User: An arginine sits amid the site on this target, archaeal XseB, flanked by glutamates and hydrophobic side chains. My binder is an antibody Fv.

Target: MMEADEMTFEESLRTLEQLVNELEMGNLELDRALEIYERAIALRDHCRKILDECDRRVRKMIETSEGIKKEDLIID

Starting design: VH: EVQLVESGGGLVQPGGSLRLSCAASGFPLYKTAIHWVRQAPGKGLEWVASISVDRGRQSYADSVKGRFTISADTSKNTAYLQMNSLRAEDTAVYYCAREVGFALGYWGQGTLVTVSS VL: DIQMTQSPSSLSASVGDRVTITCRASQSIYDFLAWYQQKPGKAPKLLIYSGDGLRSGVPSRFSGSRSGTDFTLTISSLQPEDFATYYCQQGYYRTGTFGQGTKVEIK

In silico complex, binder last:
């Protein structure tokens, strides 16, 4: 797991897009391309972890909102 | 808590050899890249070498290539820098550092290597 | 080989001044640039990652920016604890080259 001072989702996605563009241009020597690919995979995995945590938080918010909506209907 | 502790520095004559250790704690060494960075007295930072254990990849600065070897022992959670054919210009404080994302987020306090007659 | 050309080599400034340090890469490194602070006798400390990302615990007066291959570290209002040497480093490849450093001194 990446540390608390790791890249944000937006930073990671922006960087991932840049690395993919570099790989698609096809100008890298094999060792360089492998290193860029490995970094891209790490960023993808990091983005996936962030999305999974966001999904868990959204599900929790929906459960809380279902309780809040019931109370809001009583008030309104 | 992440910690890196360097050891093995000292005084050595030109042409001699020295092995530096970087003991890591708070994280598994095999899941990250470890770097050696040196700083000659009164000078700037100079990257020396890196190792990515899980990918079996090492990289070296041109100034040390062929003389220095970076390695790791995952059972001891320790990285090493074997320095052979030492020269006066290798005199420096040697830091080990852990790569976090694409930067060096954790550093040891350094170990001094002095190469002098 | 990615060379990092850092400027100025040194500067003198007063508390409260706005300080700007630049670093130019010899080729595109995208946003893979870090800034470090180092005080005498201490290991470097990471301030900025990915060009503009502020590390947790670093004061917000520090900021990073990029224009092409030119990167800038800005200290918006210099404090007494900011007198130190600053380094940039490319993180594009694991052969992570440093700039030569910028010493920020009290005027």
């Amino acid at each position: 797991m990446m540390e608390a001072d790791e890249m944000t989702f937006e930073e990671s996605l922006r960087t991932l897009e840049q690395l993919v563009n570099e790989l698609e241009m096809g100008n890298l020597e094999l060792d360089r391309a492998l290193e860029i690919y490995e970094r891209a995979i790490a960023l993808r995995d990091h983005c996936r972890k962030i999305l999974d945590e966001c999904d868990r938080r959204v599900r929790k918010m929906i459960e809380t909102s279902e309780g809040i909506k019931k109370e809001d209907l009583i008030i309104d | 808590e992440v910690q890196l502790v360097e050891s093995g520095g000292g005084l050595v004559q030109p042409g001699g050899s020295l092995r530096l250790s970087c003991a890591a704690s708070g994280f598994p060494l095999y899941k990250t890249a470890i770097h050696w960075v040196r700083q000659a007295p009164g000078k700037g930072l100079e990257w020396v070498a890196s190792i990515s254990v899980d990918r079996g990849r090492q990289s070296y600065a041109d100034s040390v290539k062929g003389r220095f070897t970076i390695s790791a022992d995952t059972s001891k959670n320790t990285a090493y820098l074997q320095m052979n054919s030492l020269r006066a210009e290798d005199t420096a404080v040697y830091y080990c550092a852990r790569e976090v994302g694409f930067a060096l987020g954790y550093w040891g306090q350094g170990t001094l290597v002095t190469v002098s007659s | 080989d990615i060379q990092m050309t850092q400027s100025p080599s040194s500067l003198s400034a007063s508390v409260g001044d706005r300080v700007t340090i630049t670093c130019r890469a010899s080729q595109s490194i995208y946003d893979f640039l870090a800034w470090y602070q180092q005080k005498p006798g201490k290991a470097p400390k990471l301030l900025i990652y990915s060009g503009d990302g502020l590390r947790s615990g670093v004061p917000s007066r520090f900021s990073g920016s990029r224009s092409g291959t030119d990167f800038t570290l800005t200290i918006s209002s210099l404090q007494p604890e900011d007198f130190a040497t600053y380094y940039c480093q490319q993180g594009y490849y694991r052969t992570g080259t440093f700039g030569q450093g910028t010493k920020v001194e009290i005027k």

Expert: That is Arg39, which both antibody chains contact. H: and L: mark the binder's heavy and light chains, each numbered sequentially; target residues have no prefix. All structures and binding changes here are computed, not measured.

User: The first variant combines H: phenylalanine 102 to tryptophan, L: phenylalanine 32 to tyrosine and L: arginine 55 to lysine. H:Phe102 touches Met7, Arg39 and Leu43, L:Phe32 touches Thr15 and Leu19, and L:Arg55 pairs with Asp5. Does the binder become less sticky?

Expert: Yes, it is predicted to be less sticky, so the start remains the current lead. No reliable pose emerges, and no single edit can be blamed.

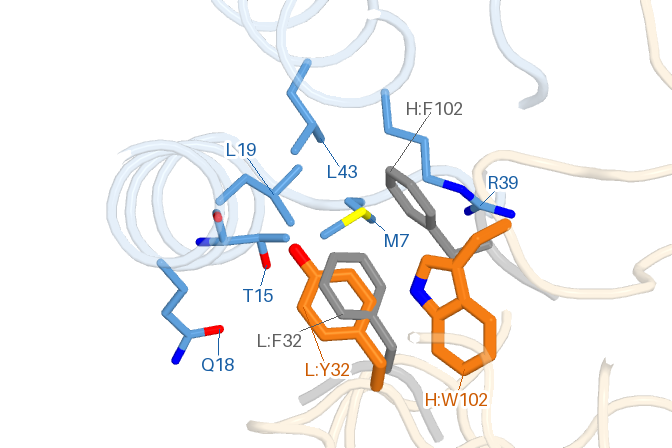
H: phenylalanine 102 to tryptophan and L: phenylalanine 32 to tyrosine are overlaid on the earlier pose, with old side chains gray, new ones orange, and target residues including Met7, Leu19 and Arg39 blue. Only one of the repeated predictions is pictured each time, with dashes for its possible hydrogen bonds; a bond that most other predictions lack is treated as absent in the text.

User: I'm considering ordering H: phenylalanine 102 to aspartate, replacing that same ring. Better or worse?

Expert: Worse; predicted binding drops. The binder cannot be placed confidently. Aspartate could in principle pair with Arg39, but probably suits the greasy Met7 and Leu43 poorly.

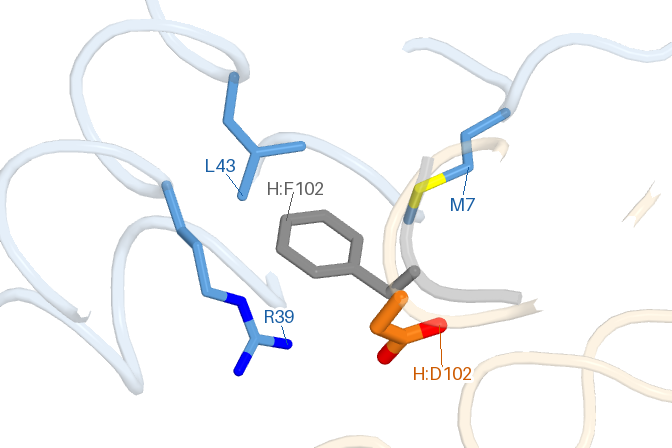
H: phenylalanine 102 to aspartate is shown with Met7, Arg39 and Leu43.

User: H:Val100 rests against Glu3 and Glu6, while L:Asp52 pairs with Arg14 but lies near Glu11. Do H: valine 100 to alanine and L: aspartate 52 to glycine strengthen the hold?

Expert: No, computed binding stays roughly where it was, and neither is kept. Both smaller residues only graze the target. Relief of repulsion from Glu11 and new hydrogen bonds nearby may offset the lost contacts.

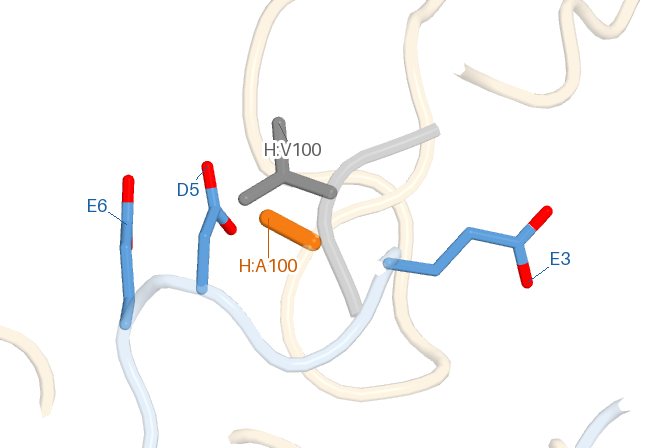
H: valine 100 to alanine is shown with Glu3, Asp5 and Glu6.

User: H:Arg55 only brushes Glu38, as L:Ser50 does Met7 and Arg14. With H: arginine 55 to tyrosine and L: serine 50 to leucine, is the binder less sticky?

Expert: No, it is predicted to be stickier, and becomes the current lead. H:Tyr55 lies against Glu38, L:Leu50 meets Met7, and H:Ser52 gains a hydrogen bond to Glu38. Filling loose spots plausibly helps, though the edits' shares are unknown.

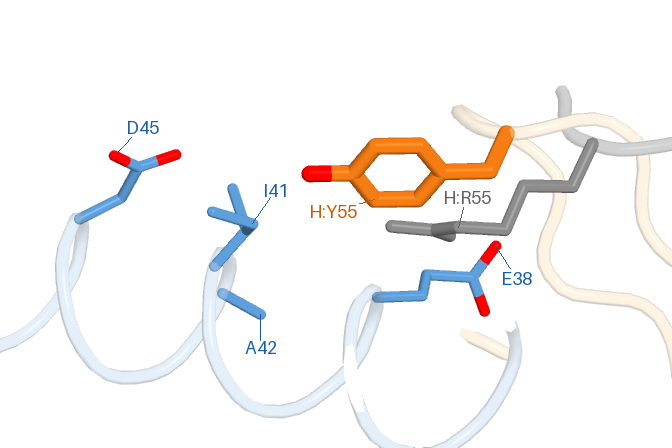
H: arginine 55 to tyrosine is shown with Glu38, Ile41 and Ala42.

User: H:Thr32 makes no lasting target contact. Would H: threonine 32 to valine bind better or worse?

Expert: Better; modelled binding improves, and the edit carries forward. H:Val32 settles against Met2, as do H:Pro28 and H:Lys31, the latter adding a backbone hydrogen bond. Swapping a hydroxyl for a methyl seems to give this methionine a hydrophobic resting place.

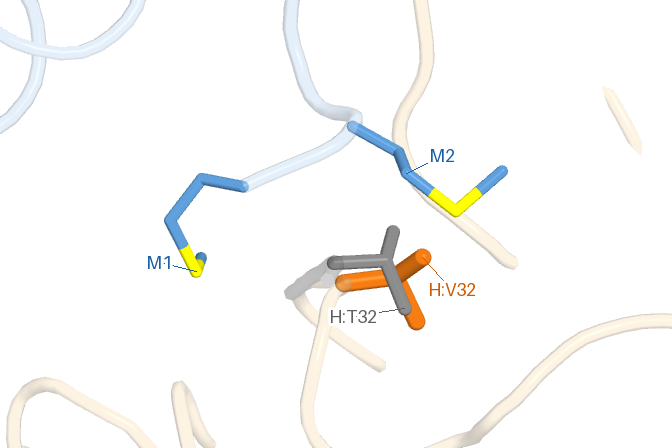
H: threonine 32 to valine is shown with Met1 and Met2.

User: H:Gly101 shares a backbone hydrogen bond with Glu3. Does H: glycine 101 to isoleucine strengthen the hold?

Expert: No, predicted binding gets weaker, so glycine stays. The isoleucine reaches Met7 while L:Leu50 loses it, suggesting that the added bulk displaces an existing contact.

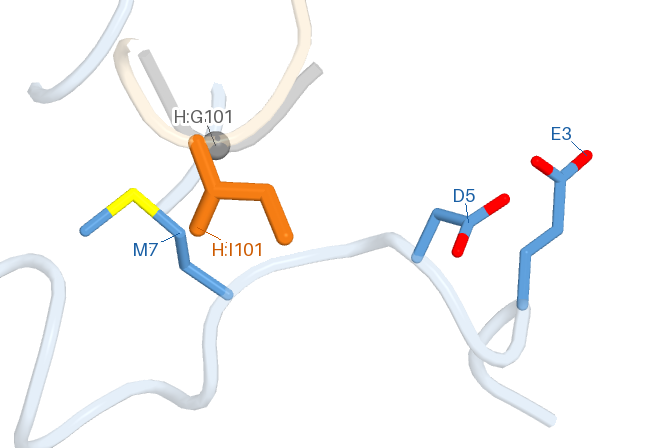
H: glycine 101 to isoleucine is shown with Glu3, Asp5 and Met7.

User: H:Tyr55 touches Met1 and Glu38, and L:Tyr49 hydrogen-bonds to Glu11. Do H: tyrosine 55 to glutamine and L: tyrosine 49 to leucine make it less sticky?

Expert: Yes, less sticky in the prediction, and both are dropped. Glutamine hardly reaches Glu38, leucine has no stable contact, and L:Arg94 loses its salt bridge to Glu38. Losing either tyrosine's broad ring and hydroxyl could be responsible.

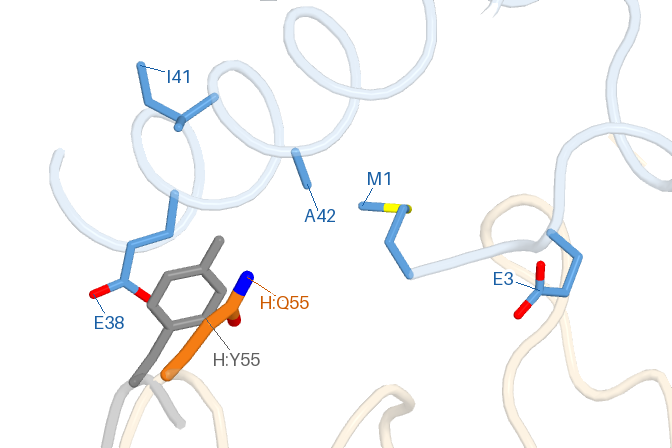
H: tyrosine 55 to glutamine is shown with Met1, Glu3 and Glu38.

User: L:Leu50 touches Met7, and L:Tyr93 lies against Arg32 and Ile36. If I order L: leucine 50 to serine with L: tyrosine 93 to serine, is binding better or worse?

Expert: Worse; computed binding drops, and the current lead stands. Both serines merely skim the target, probably too short and polar to replace the lost packing.

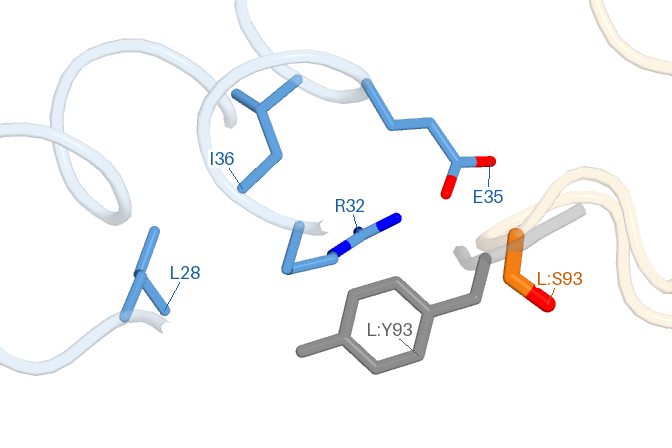
L: tyrosine 93 to serine is shown with Arg32, Glu35 and Ile36.

User: L:Tyr30 rests on Gln18 and Glu22, hydrogen-bonding to Asn21 and Glu22. Does L: tyrosine 30 to leucine strengthen the hold?

Expert: Yes, it strengthens predicted binding and joins the current lead. Leucine still touches Gln18 and Glu22, but the hydrogen bonds go, as does L:Tyr92's packing against Glu22. The contacts don't explain this gain.

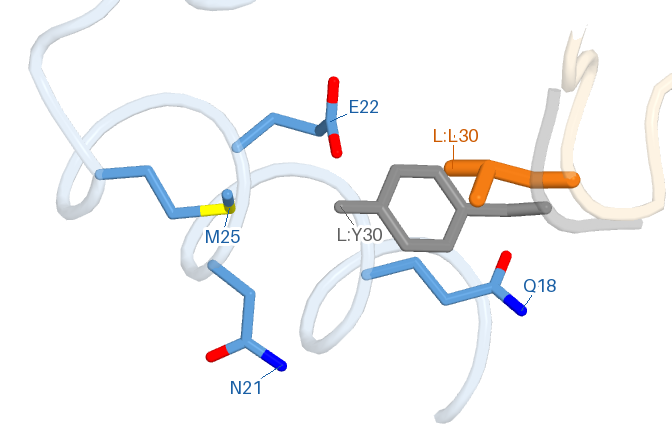
L: tyrosine 30 to leucine is shown with Gln18, Asn21 and Glu22.

User: Next come H: lysine 31 to valine, H: tyrosine 55 to arginine and H: phenylalanine 102 to tryptophan. The lysine touches Met2, the tyrosine Met1 and Glu38, and the phenylalanine Met7, Thr15, Arg39 and Leu43. Is this variant less sticky?

Expert: No, it is modelled as stickier, and all three carry forward. H:Val31 preserves the Met2 contacts. H:Arg55 keeps the tyrosine's partners and forms salt bridges with Glu3 and Glu38, while H:Trp102 lies against Glu3, Arg39 and Leu43. Charge pairing and a broader ring may both contribute, but this variant cannot separate them.

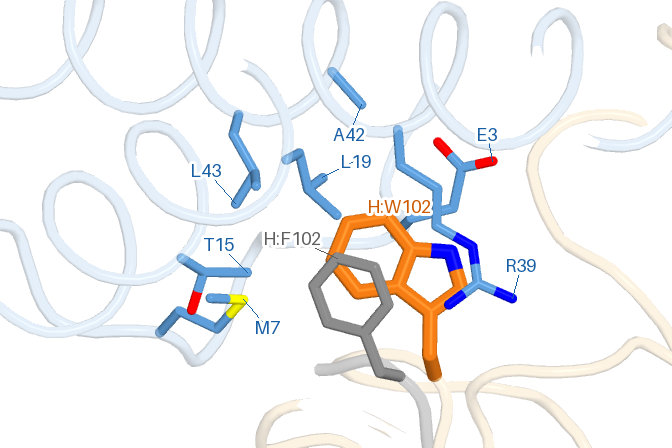
H: phenylalanine 102 to tryptophan is shown with Glu3, Met7, Arg39 and Leu43.

User: What about ordering H: tryptophan 102 to phenylalanine alone, shrinking the ring against Glu3, Arg39 and Leu43? Better or worse?

Expert: Worse; expected binding drops, so tryptophan stays. Phenylalanine retains Arg39 and Leu43 but trades Glu3 for Met7. This isolates a benefit of tryptophan in this setting, perhaps its reach across to Glu3.

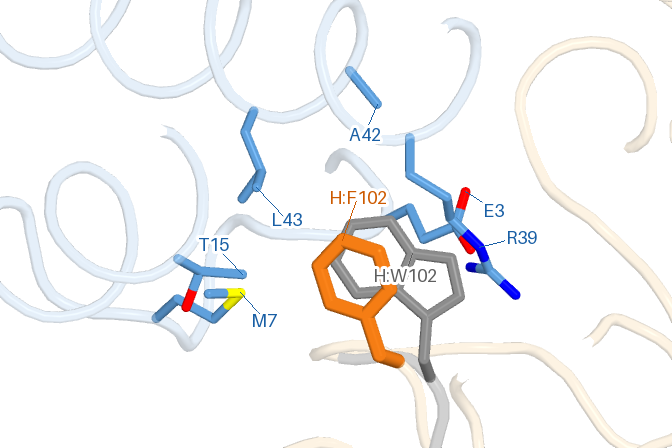
H: tryptophan 102 to phenylalanine is shown with Glu3, Met7, Arg39 and Leu43.

User: H:Ala33 has no consistent partner on the target. Does H: alanine 33 to serine strengthen the hold?

Expert: No, predicted binding stays about level, and alanine remains. Serine finds no partner either, which probably explains the indifference.

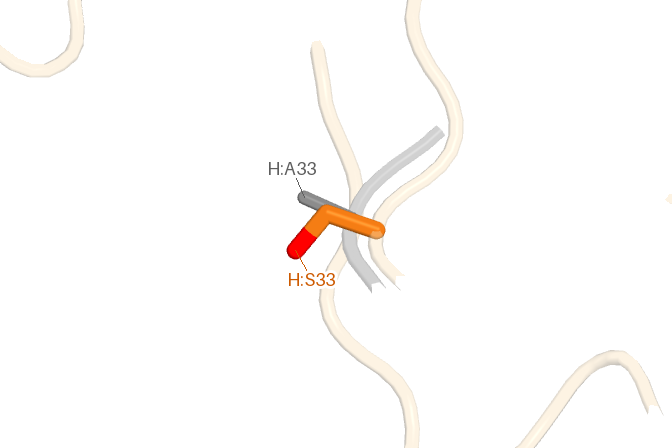
H: alanine 33 to serine is shown, with no target residue near enough to draw.

User: L:Phe32 sits against Thr15, Leu19 and Arg39. With L: phenylalanine 32 to glycine, does the binder become less sticky?

Expert: Yes, far less sticky by prediction, and the edit is dropped. Glycine loses those contacts, the pose shifts, and H:Trp102 now meets Thr15 and Leu19, while H:Val31 and H:Val32 let go of Met2. The phenyl ring appears to help position the whole binder.

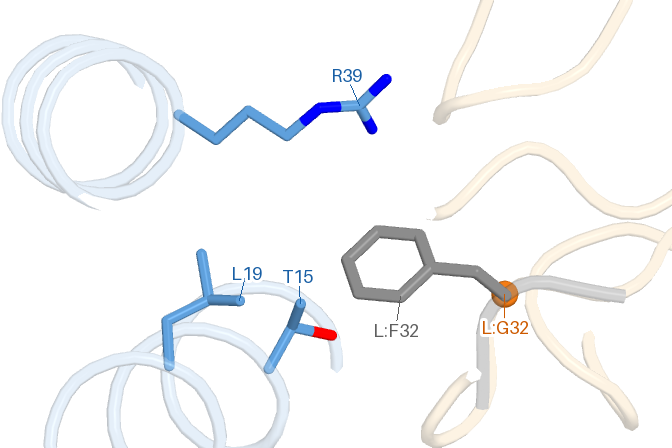
L: phenylalanine 32 to glycine is shown with Thr15, Leu19 and Arg39.

User: L:Leu30 touches Glu22. I'm weighing L: leucine 30 to lysine. Does it bind better or worse than the current lead?

Expert: Far worse; computed binding drops sharply, so leucine stays. Lysine beside a glutamate looks attractive, but no trustworthy pose emerges, leaving no contacts to explain the loss.

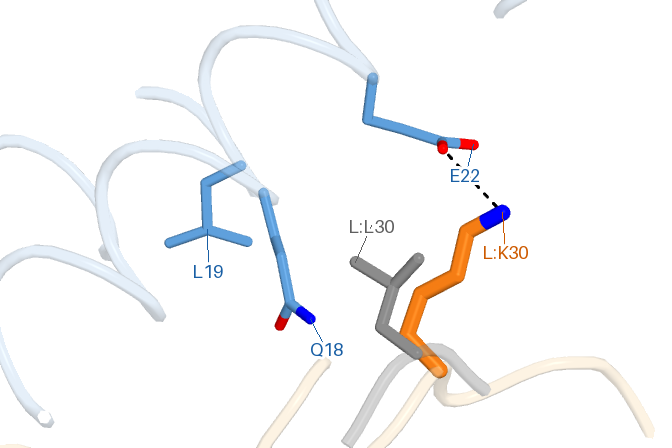
L: leucine 30 to lysine is shown with Gln18, Leu19 and Glu22.

User: Back at the ring touching Thr15, Leu19 and Arg39, does L: phenylalanine 32 to tyrosine alone strengthen the hold?

Expert: No, predicted binding gets far weaker, and phenylalanine stays. Tyrosine keeps Thr15 and Leu19 but loses Arg39, and L:Tyr92 comes off Ile36. The spot may lack room or a partner for a hydroxyl. This edit could also have hurt the first variant.

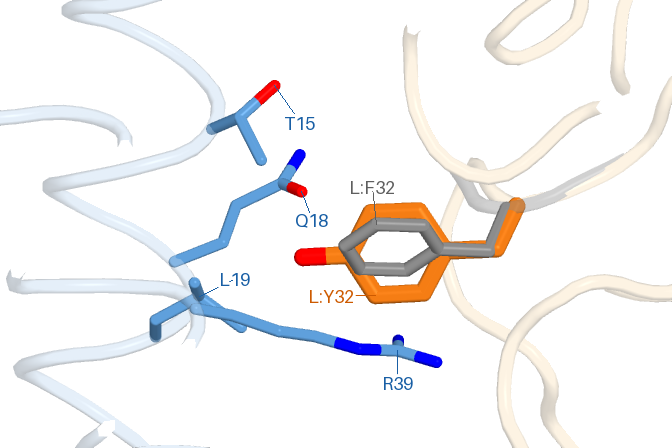
L: phenylalanine 32 to tyrosine is shown with Thr15, Leu19 and Arg39.

User: Consider H: arginine 55 to tyrosine, H: glycine 101 to alanine and H: tryptophan 102 to phenylalanine. All three old residues contact Glu3; the arginine also meets Met1 and Glu38, and the tryptophan Arg39 and Leu43. Less sticky?

Expert: Yes, it is predicted to be less sticky, so the current lead stands. H:Tyr55 keeps the packing without the salt bridges, H:Ala101 keeps its backbone bond and adds Met7, and H:Phe102 trades Glu3 for Met7 and Thr15. Losing tryptophan is already unfavorable alone, so the other edits' effects remain uncertain.

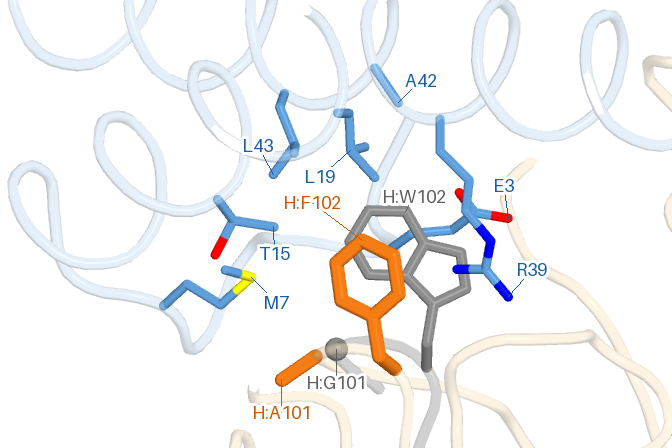
H: tryptophan 102 to phenylalanine and H: glycine 101 to alanine are shown with Glu3, Met7, Arg39 and Leu43.

User: Which design comes out best overall?

Expert: It is this one: VH: EVQLVESGGGLVQPGGSLRLSCAASGFPLYVVAIHWVRQAPGKGLEWVASISVDRGRQSYADSVKGRFTISADTSKNTAYLQMNSLRAEDTAVYYCAREVGWALGYWGQGTLVTVSS VL: DIQMTQSPSSLSASVGDRVTITCRASQSILDFLAWYQQKPGKAPKLLIYLGDGLRSGVPSRFSGSRSGTDFTLTISSLQPEDFATYYCQQGYYRTGTFGQGTKVEIK

It differs from the start at H:Val31, H:Val32, H:Trp102, L:Leu30 and L:Leu50. Its predicted binding is far better than the start's, with moderate confidence in the modelled interface.

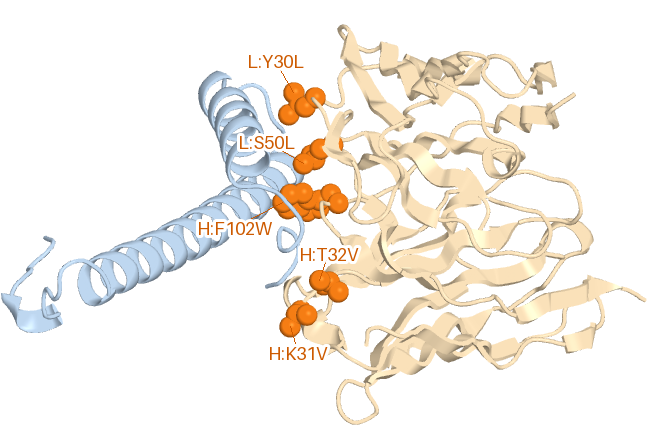
The final complex shows the target in pale blue and the binder in pale orange, with side chains that differ from the start as orange spheres.

User: What does this target want from a binder?

Expert: The predictions favor two aromatic rings around Arg39: tryptophan at H:102, also covering Glu3 and Leu43, and phenylalanine at L:32, against Thr15 and Leu19. They favor hydrophobic partners for the target's methionines, with H:Val32 on Met2 and, judging only from combined edits, L:Leu50 on Met7. At L:30, leucine is preferred to tyrosine, for unclear reasons.

Around these, the favored design matches charges, with H:Arg55 and H:Arg57 at Glu38 and L:Asp31 at Arg14, and retains L:Tyr49 and L:Tyr93, though none of these is tested alone.

The predictions argue against aspartate at H:102, isoleucine's bulk at H:101 and, most strongly, lysine at L:30 and either removing the ring at L:32 or adding a hydroxyl to it.